# Designing a minibinder around a loop tyrosine

Let's begin with a tyrosine. It sits on a loop of our target, the ATP-binding protein of an ABC transporter complex from Leptospira, and two helices of a 93-residue minibinder close around it.

Here is the target, possibly just one domain of the protein: MTFNEQALFVCKNLSYSIGKKRILKQISFSLFRGELVLLRGDNGAGKTTLLRAILNHERHKDSFSFMNSESTKPRISYLGHELGLYTSLSLEENLRYFLSIAKMEYSKDKVGALLKSFQLWARKQDPIFTFSRGMRQKAALVRALLTGGDLILLDEPFTAFDQSGLETAVRVLEEYSLNSAVLLVTHDPHIPFSRETKSLTLKEGNLETSVLSAP

And here is the starting binder: NKVSEEDLEFLFETLEEHARAVVAGEAEESSLDRFLKDSAIAKRFIELLHAFSIELGDDELKKAAEKAMKDPTAETMQALIQQAIRVMLRLSE

Predicted complex (target, then binder):
Amino acid sequence: MTFNEQALFVCKNLSYSIGKKRILKQISFSLFRGELVLLRGDNGAGKTTLLRAILNHERHKDSFSFMNSESTKPRISYLGHELGLYTSLSLEENLRYFLSIAKMEYSKDKVGALLKSFQLWARKQDPIFTFSRGMRQKAALVRALLTGGDLILLDEPFTAFDQSGLETAVRVLEEYSLNSAVLLVTHDPHIPFSRETKSLTLKEGNLETSVLSAP
Amino acid sequence: NKVSEEDLEFLFETLEEHARAVVAGEAEESSLDRFLKDSAIAKRFIELLHAFSIELGDDELKKAAEKAMKDPTAETMQALIQQAIRVMLRLSE
Repeated sequence: MTFNEQALFVCKNLSYSIGKKRILKQISFSLFRGELVLLRGDNGAGKTTLLRAILNHERHKDSFSFMNSESTKPRISYLGHELGLYTSLSLEENLRYFLSIAKMEYSKDKVGALLKSFQLWARKQDPIFTFSRGMRQKAALVRALLTGGDLILLDEPFTAFDQSGLETAVRVLEEYSLNSAVLLVTHDPHIPFSRETKSLTLKEGNLETSVLSAP
Repeated sequence: NKVSEEDLEFLFETLEEHARAVVAGEAEESSLDRFLKDSAIAKRFIELLHAFSIELGDDELKKAAEKAMKDPTAETMQALIQQAIRVMLRLSE
């Protein structure tokens, strides 16, 4: 119990069913700014279902709350199995459009630094359909990072990354987690986190919490 | 012939909702039919983009809207959505 911290996002007793099959069974958890949290579980355990429920939190108001009622709705970004990009537009056009929708400024410095980190700067004016699978996944991750202000939801974002790209992505995620909550689904057991991370594990619709030690 | 403020709000909101659904994996980038429950409303959306293109003098949006009006395939809708987004970007600057 922390006396001086308030959760950014609280889930209480969330249940979700598809037909008569209960996918999530009264799960509860909290997310805090400054956390990078791993969401684990076997395929079909409900990980994507949980991420989508969080993304659509207004449809689940009985279970979800955000700690900030003074201003705008919480800014939540999502990277799922689909890229979430318009492949006929350039990378720069996509980023400008999604930042505009999120009512966020297009920072040349922030965007430029992130694109250079992923070696996408030289290709920023090329249509996404010209990108390799690895480049497309990096571009989609960039979109999710830039548009996430409060909560960043990532579903298997590294599957097409080489080792260098993975190391870069992990450092960038740790940096973004200083000002946001990051909820990450990955099955890679060897992610090179530099610090202790919290883990949530879904099993048969139930959720357990543990802590992973830094390498 | 002029596109009303209410019609412009409808166009922009529809494109924004589509973008959010594309991110969520709930819509394809080339199709609005999952968002527009009524085919008459979908046709009206395309026709409003055509009218807006004429008001702006934007030839690329006009060509894309005309093709989608004649034959709303994945290819013509993708081109229309691409041009509509580019127009929105120019207007937001």

Every structure and outcome we discuss comes from computation, and none has been tested by experiment.

Our tyrosine is the target's Y86. The binder's helix 1 meets it and the target's Y97, F98 and I101, while helix 5 reaches Y86, S88, L89, E93, R96 and Y97. The two chains share several numbers, so keep in mind that mutations are always in the binder.

## Design 1: V23A and A27S

With V23A and A27S, the design ranks higher than the start. In helix 1, the binder's valine lay against the target's Y78, F98 and R143, and alanine keeps only F98. On the following loop, the new serine reaches the target's E82, which alanine did not. Elsewhere, the binder's Q82 gains a hydrogen bond to the backbone of the target's S88, while its E29 loses some contacts. A smaller residue at 23 may let the helix settle differently, but we cannot separate the two mutations. Both are carried forward.

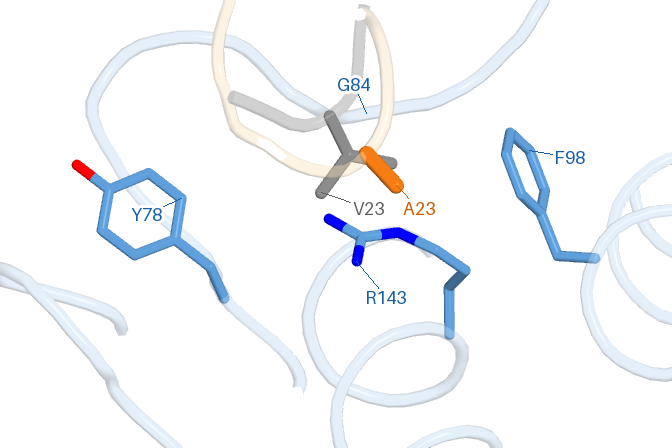
V23A, with the old side chain in gray, the new one in orange and the target's Y78, G84, F98 and R143 in blue. Here and below, any dashes link polar atoms that lie close in one sampled model; the text goes by what most predictions agree on, which may be fewer bonds.

## Design 2: S27D and R86Y

S27D with R86Y ranks lower than the best design so far. The binder's R86, in helix 5, formed a salt bridge with the target's E93 and a hydrogen bond to the S88 backbone. The pose now changes, and the tyrosine lies by the target's Y78 and E82 instead. Aspartate at 27 loses serine's contact with that E82, plausibly because the two acids repel. We keep neither mutation.

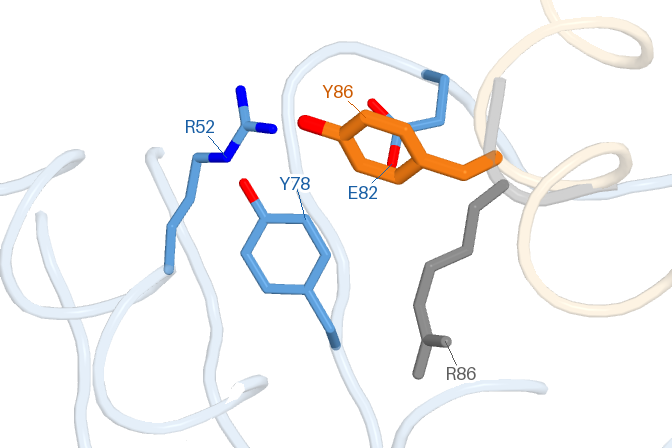
R86Y near the target's R52, Y78 and E82, with the old binder laid onto the new pose.

## Design 3: E16R and A19G

Try E16R and A19G, and the ranking is essentially unchanged. Arginine rests on the target's I101 just as glutamate did, suggesting that charge matters little here. The binder's A19 nestled against the target's Y86 and Y97, hydrogen-bonding to Y86 through the backbone, whereas glycine only grazes them. The contacts don't explain why that loss is tolerated. Design 1 stays.

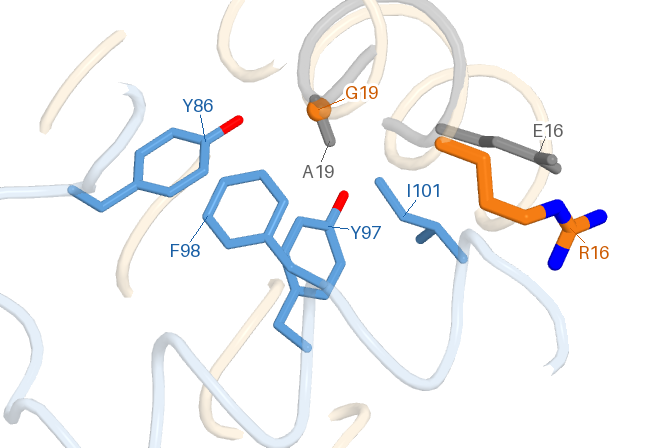
A19G and E16R beside the target's Y86, Y97, F98 and I101.

## Design 4: A19S, Q82W and R86K

A19S, Q82W and R86K together rank about level with design 1. Serine is small enough for alanine's place, and it hydrogen-bonds to the target's Y86 and Y97. In helix 5, tryptophan gives up glutamine's hydrogen bonds to the target's S88, and lysine stays against the target's L89 without the salt bridge. Gains and losses may cancel, and nothing is carried forward.

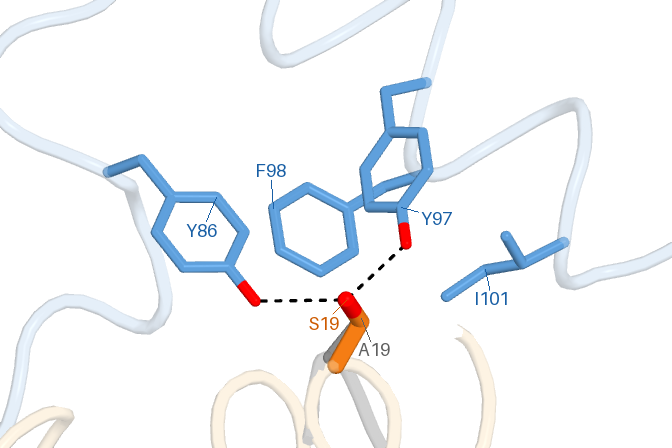
A19S among the target's Y86, Y97, F98 and I101.

## Design 5: F12K, E16A and E93D

With F12K, E16A and E93D, the modelled interface improves. Alanine at 16 keeps glutamate's contact with the target's I101 and adds a backbone hydrogen bond to the target's Y97. Perhaps a short, helix-favoring side chain lets the backbone approach that tyrosine. Binder positions 12 and 93 make no lasting contact before or after, though they could act indirectly. All three mutations enter the best design so far.

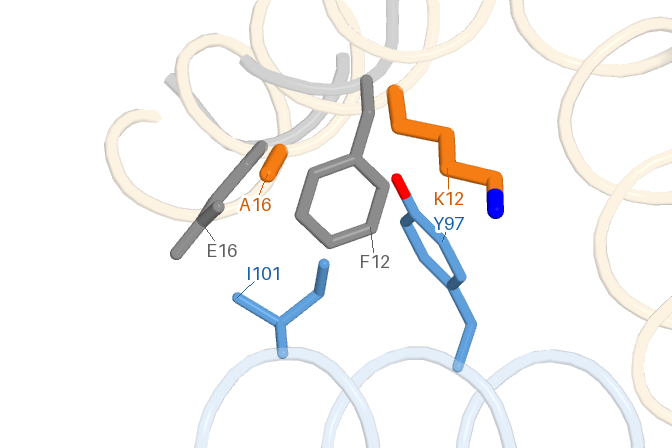
E16A and F12K, shown with the target's Y97 and I101.

## Design 6: V22L and A24G

V22L and A24G leave the ranking about where it was. Valine covered the target's G84 and Y86, and the longer leucine also reaches the target's L85. Position 24 only skims the target's R52, L55 and Y78, as either alanine or glycine. We stay with design 5.

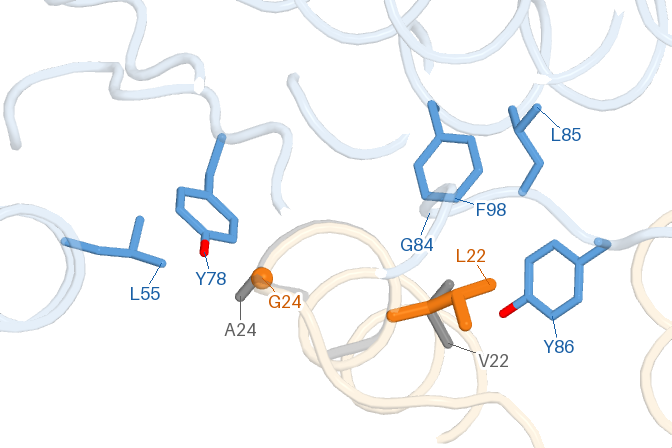
V22L and A24G with the target's L55, Y78, G84, L85, Y86 and F98.

## Design 7: L15F, E26R and E28R

The combination of L15F, E26R and E28R underperforms in silico. Phenylalanine preserves leucine's backbone hydrogen bond to the target's Y97, and position 28 remains peripheral. Glutamate 26 hardly met the target, but arginine hydrogen-bonds to the target's N56 and presses against its R52, putting two positive charges together. That repulsion may contribute, as may losing the binder's A16 hydrogen bond and S27 contact. We drop all three.

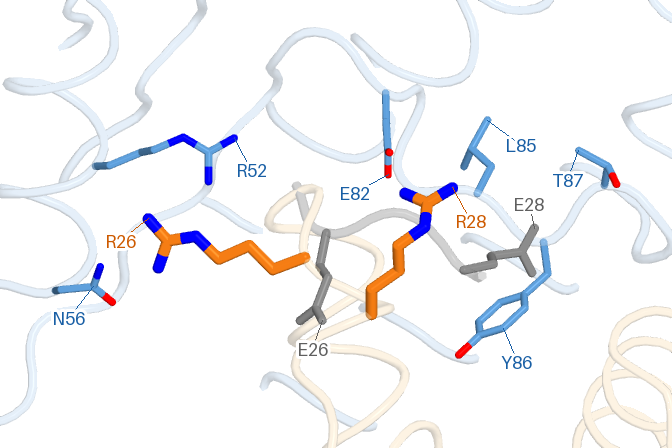
E26R and E28R near the target's R52, N56, E82, L85, Y86 and T87.

## Design 8: Q78K, R86V and L89I

Q78K, R86V and L89I make no clear difference to the ranking. Isoleucine lies against the target's E93, R96 and Y97, as leucine did, and position 78 goes from a glancing contact to none. Valine gives up the salt bridge and hydrogen bond of the binder's R86. So that salt bridge looks dispensable, and its loss alone probably does not explain design 2. Design 5 stays.

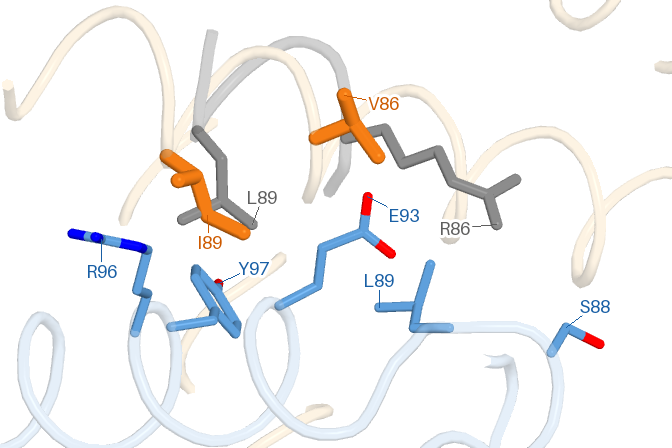
L89I and R86V facing the target's S88, L89, E93, R96 and Y97.

## Design 9: A19Y, G25W and L89D

A19Y, G25W and L89D produce a design that ranks far worse. No reliable bound arrangement emerges, so we can reason only from the old contacts. Tyrosine would have to fit where alanine sat among the target's Y86, Y97 and F98. Tryptophan replaces a loop glycine at the edge of the site, and aspartate puts a negative charge where leucine met the target's E93. Any of these could be responsible, and none is kept.

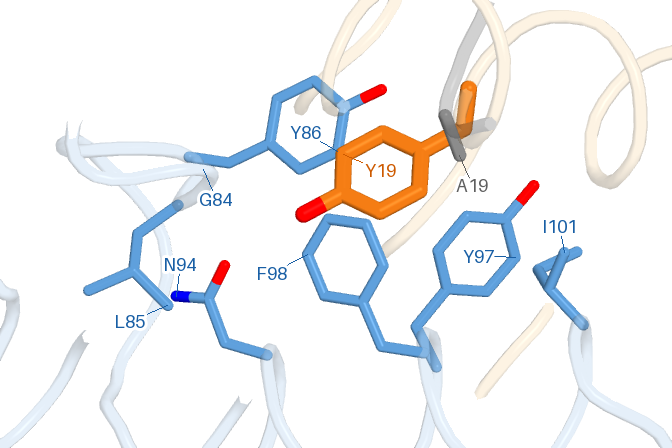
A19Y laid onto the earlier design's pose, with the target's G84, L85, Y86, N94, Y97, F98 and I101.

## Design 10: V22L and D59E

Pair V22L with D59E, and the design ranks much like design 5. Leucine again adds the target's L85 to valine's contacts, while binder position 59 stays out of the interface. Touching more of this loop apparently earns little, so neither mutation is adopted.

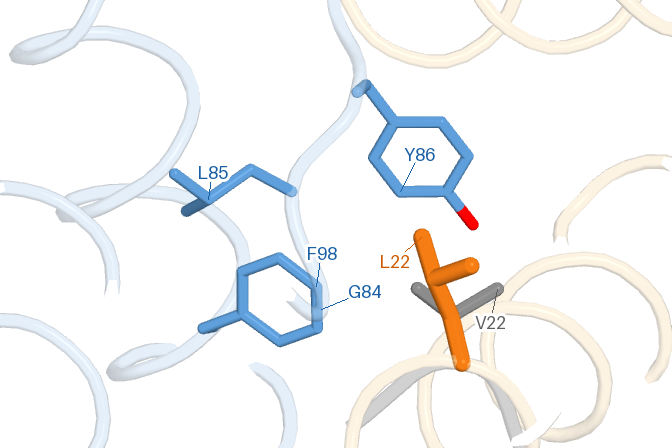
V22L against the target's G84, L85, Y86 and F98.

## Design 11: A16S, H18Q and A24V

For A16S, H18Q and A24V, the ranking holds steady. Serine loses alanine's hydrogen bond to the target's Y97, and glutamine loses histidine's to the target's Y86. Valine at 24 reaches further than alanine, touching the target's L55 and making a backbone hydrogen bond to its R52. This may offset the losses, but design 5 remains our reference.

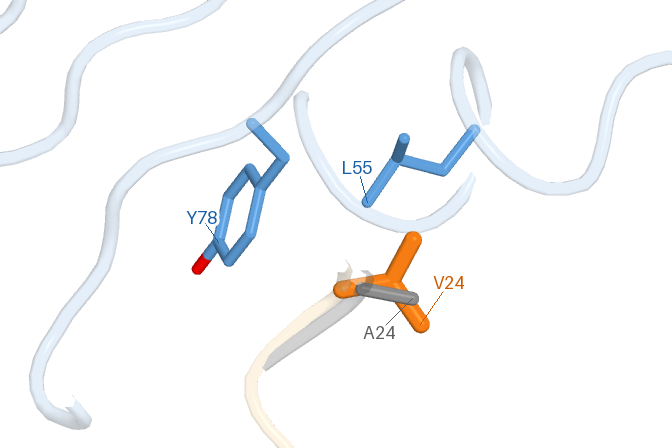
A24V next to the target's L55 and Y78.

## Design 12: L15I, V22I and I85L

L15I, V22I and I85L give a design that ranks neither better nor worse. Position 15 loses its backbone hydrogen bond to the target's Y97, while position 22 adds contact with the target's F98. At 85, leucine meets the target's Y86, L89 and Y97, just as isoleucine did. Aliphatic side chains of similar size seem interchangeable here, and we keep design 5.

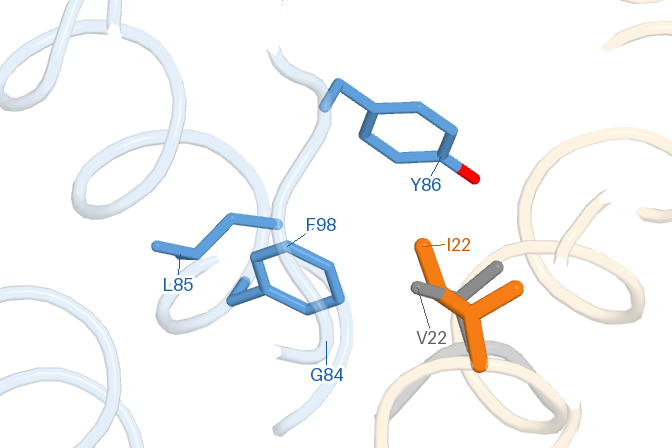
V22I with the target's G84, L85, Y86 and F98.

## Design 13: A19L, R20A and R86W

With A19L, R20A and R86W, the modelled interface deteriorates sharply. Leucine touches the same three aromatic residues as alanine, but the backbone hydrogen bonds from binder positions 15, 16 and 19 all disappear. The likely reading is that its bulk props helix 1 away from the target. Tryptophan may also contribute, trading the salt bridge with the target's E93 for a hydrogen bond. Position 20 stays marginal. We discard all three.

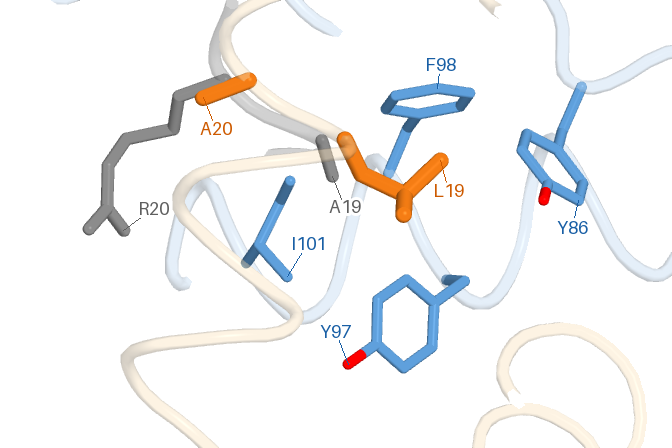
A19L and R20A by the target's Y86, Y97, F98 and I101.

## Design 14: N1S, V22H and T73N

N1S, V22H and T73N scarcely move the ranking. Histidine keeps valine's contacts with the target's G84 and Y86 and adds a hydrogen bond to the backbone of the target's L85. An exposed loop backbone can evidently accommodate a polar neighbor in this model. Binder positions 1 and 73 stay clear of the target, and design 5 stands.

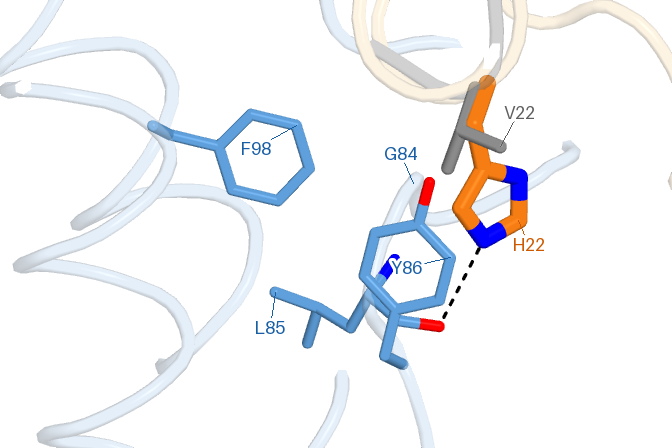
V22H alongside the target's G84, L85, Y86 and F98.

## Design 15: E28R and I85F

E28R with I85F is expected to be a much weaker binder. Phenylalanine meets the target's Y86, L89 and Y97, like isoleucine, yet the binder's A19 loses its hold on Y86. Arginine at 28, unlike the glutamate before it, engages that tyrosine and hydrogen-bonds to the backbone of the target's L85. Either the bulky ring or the arginine could disturb the fit around Y86. Neither is kept.

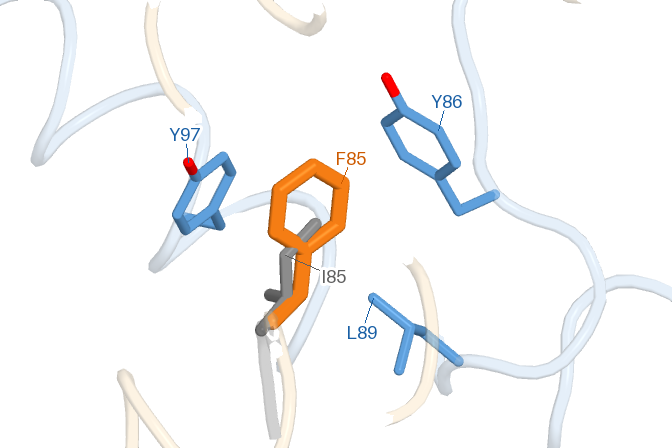
I85F among the target's Y86, L89 and Y97.

## Design 16: R20K, A24Q and Q82G

R20K, A24Q and Q82G rank on a par with the best design so far. Position 20 still only brushes the target's I101, and glutamine at 24 reaches the target's L55. Glycine at 82 gives up the hydrogen bonds to the target's S88 and most of the surrounding contact. As in design 4, those bonds appear optional. We continue with design 5.

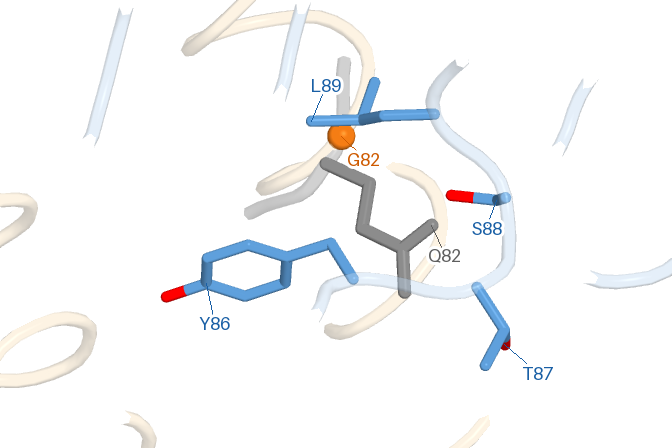
Q82G opposite the target's Y86, T87, S88 and L89.

## Design 17: E28D and I85K

E28D and I85K send the ranking far lower. Aspartate at 28 remains peripheral. Lysine keeps isoleucine's neighbors and even hydrogen-bonds to the target's Y86 and Y97, but binder residues 15 and 16 lose their backbone bonds to Y97. Burying a charge among these rings and the target's L89 probably costs more than the new bonds repay. Both mutations are dropped.

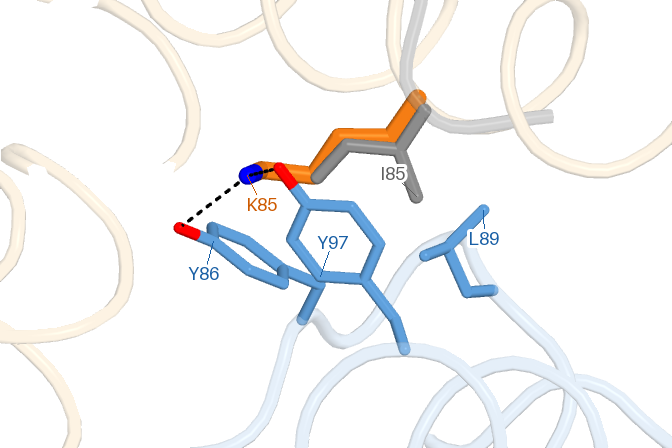
I85K between the target's Y86, L89 and Y97.

## What this target wants

The best design overall is design 5, which carries F12K, E16A, V23A, A27S and E93D. It outperforms the start in silico, and its predicted interface is confident.

Here is its sequence: NKVSEEDLEFLKETLAEHARAVAAGESEESSLDRFLKDSAIAKRFIELLHAFSIELGDDELKKAAEKAMKDPTAETMQALIQQAIRVMLRLSD

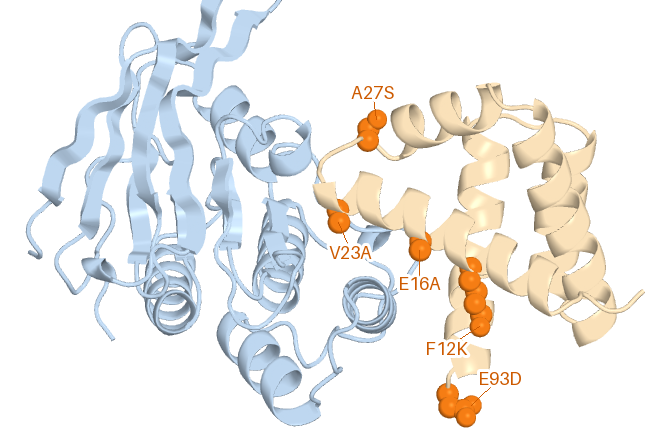
The whole final complex, with the target in pale blue, the binder in pale orange and side chains that differ from the start as orange spheres.

The predictions favor a close fit around the target's Y86 and Y97. On helix 1, keep binder position 19 small, as alanine, serine or glycine, with the backbone at 15, 16 and 19 near those tyrosines. Alanines at 16 and 23 and serine at 27 belong to the improved designs, though none was tested alone. On helix 5, the predictions favor isoleucine or leucine at binder positions 85 and 89.

The edges are more forgiving. Binder position 22 accepts aliphatic residues or histidine, 24 and 82 accept varied sizes, and 86 can do without its salt bridge.

Avoid bulk at binder position 19, a ring or a charge at 85, aromatics at 86, and like charges facing the target's R52, E82 or E93. Each warning is an inference from mutations made in combination, and position 28 changed alongside both unfavorable substitutions at 85. Still, the predictions suggest that preserving the snug fit around the two tyrosines matters more than adding contacts.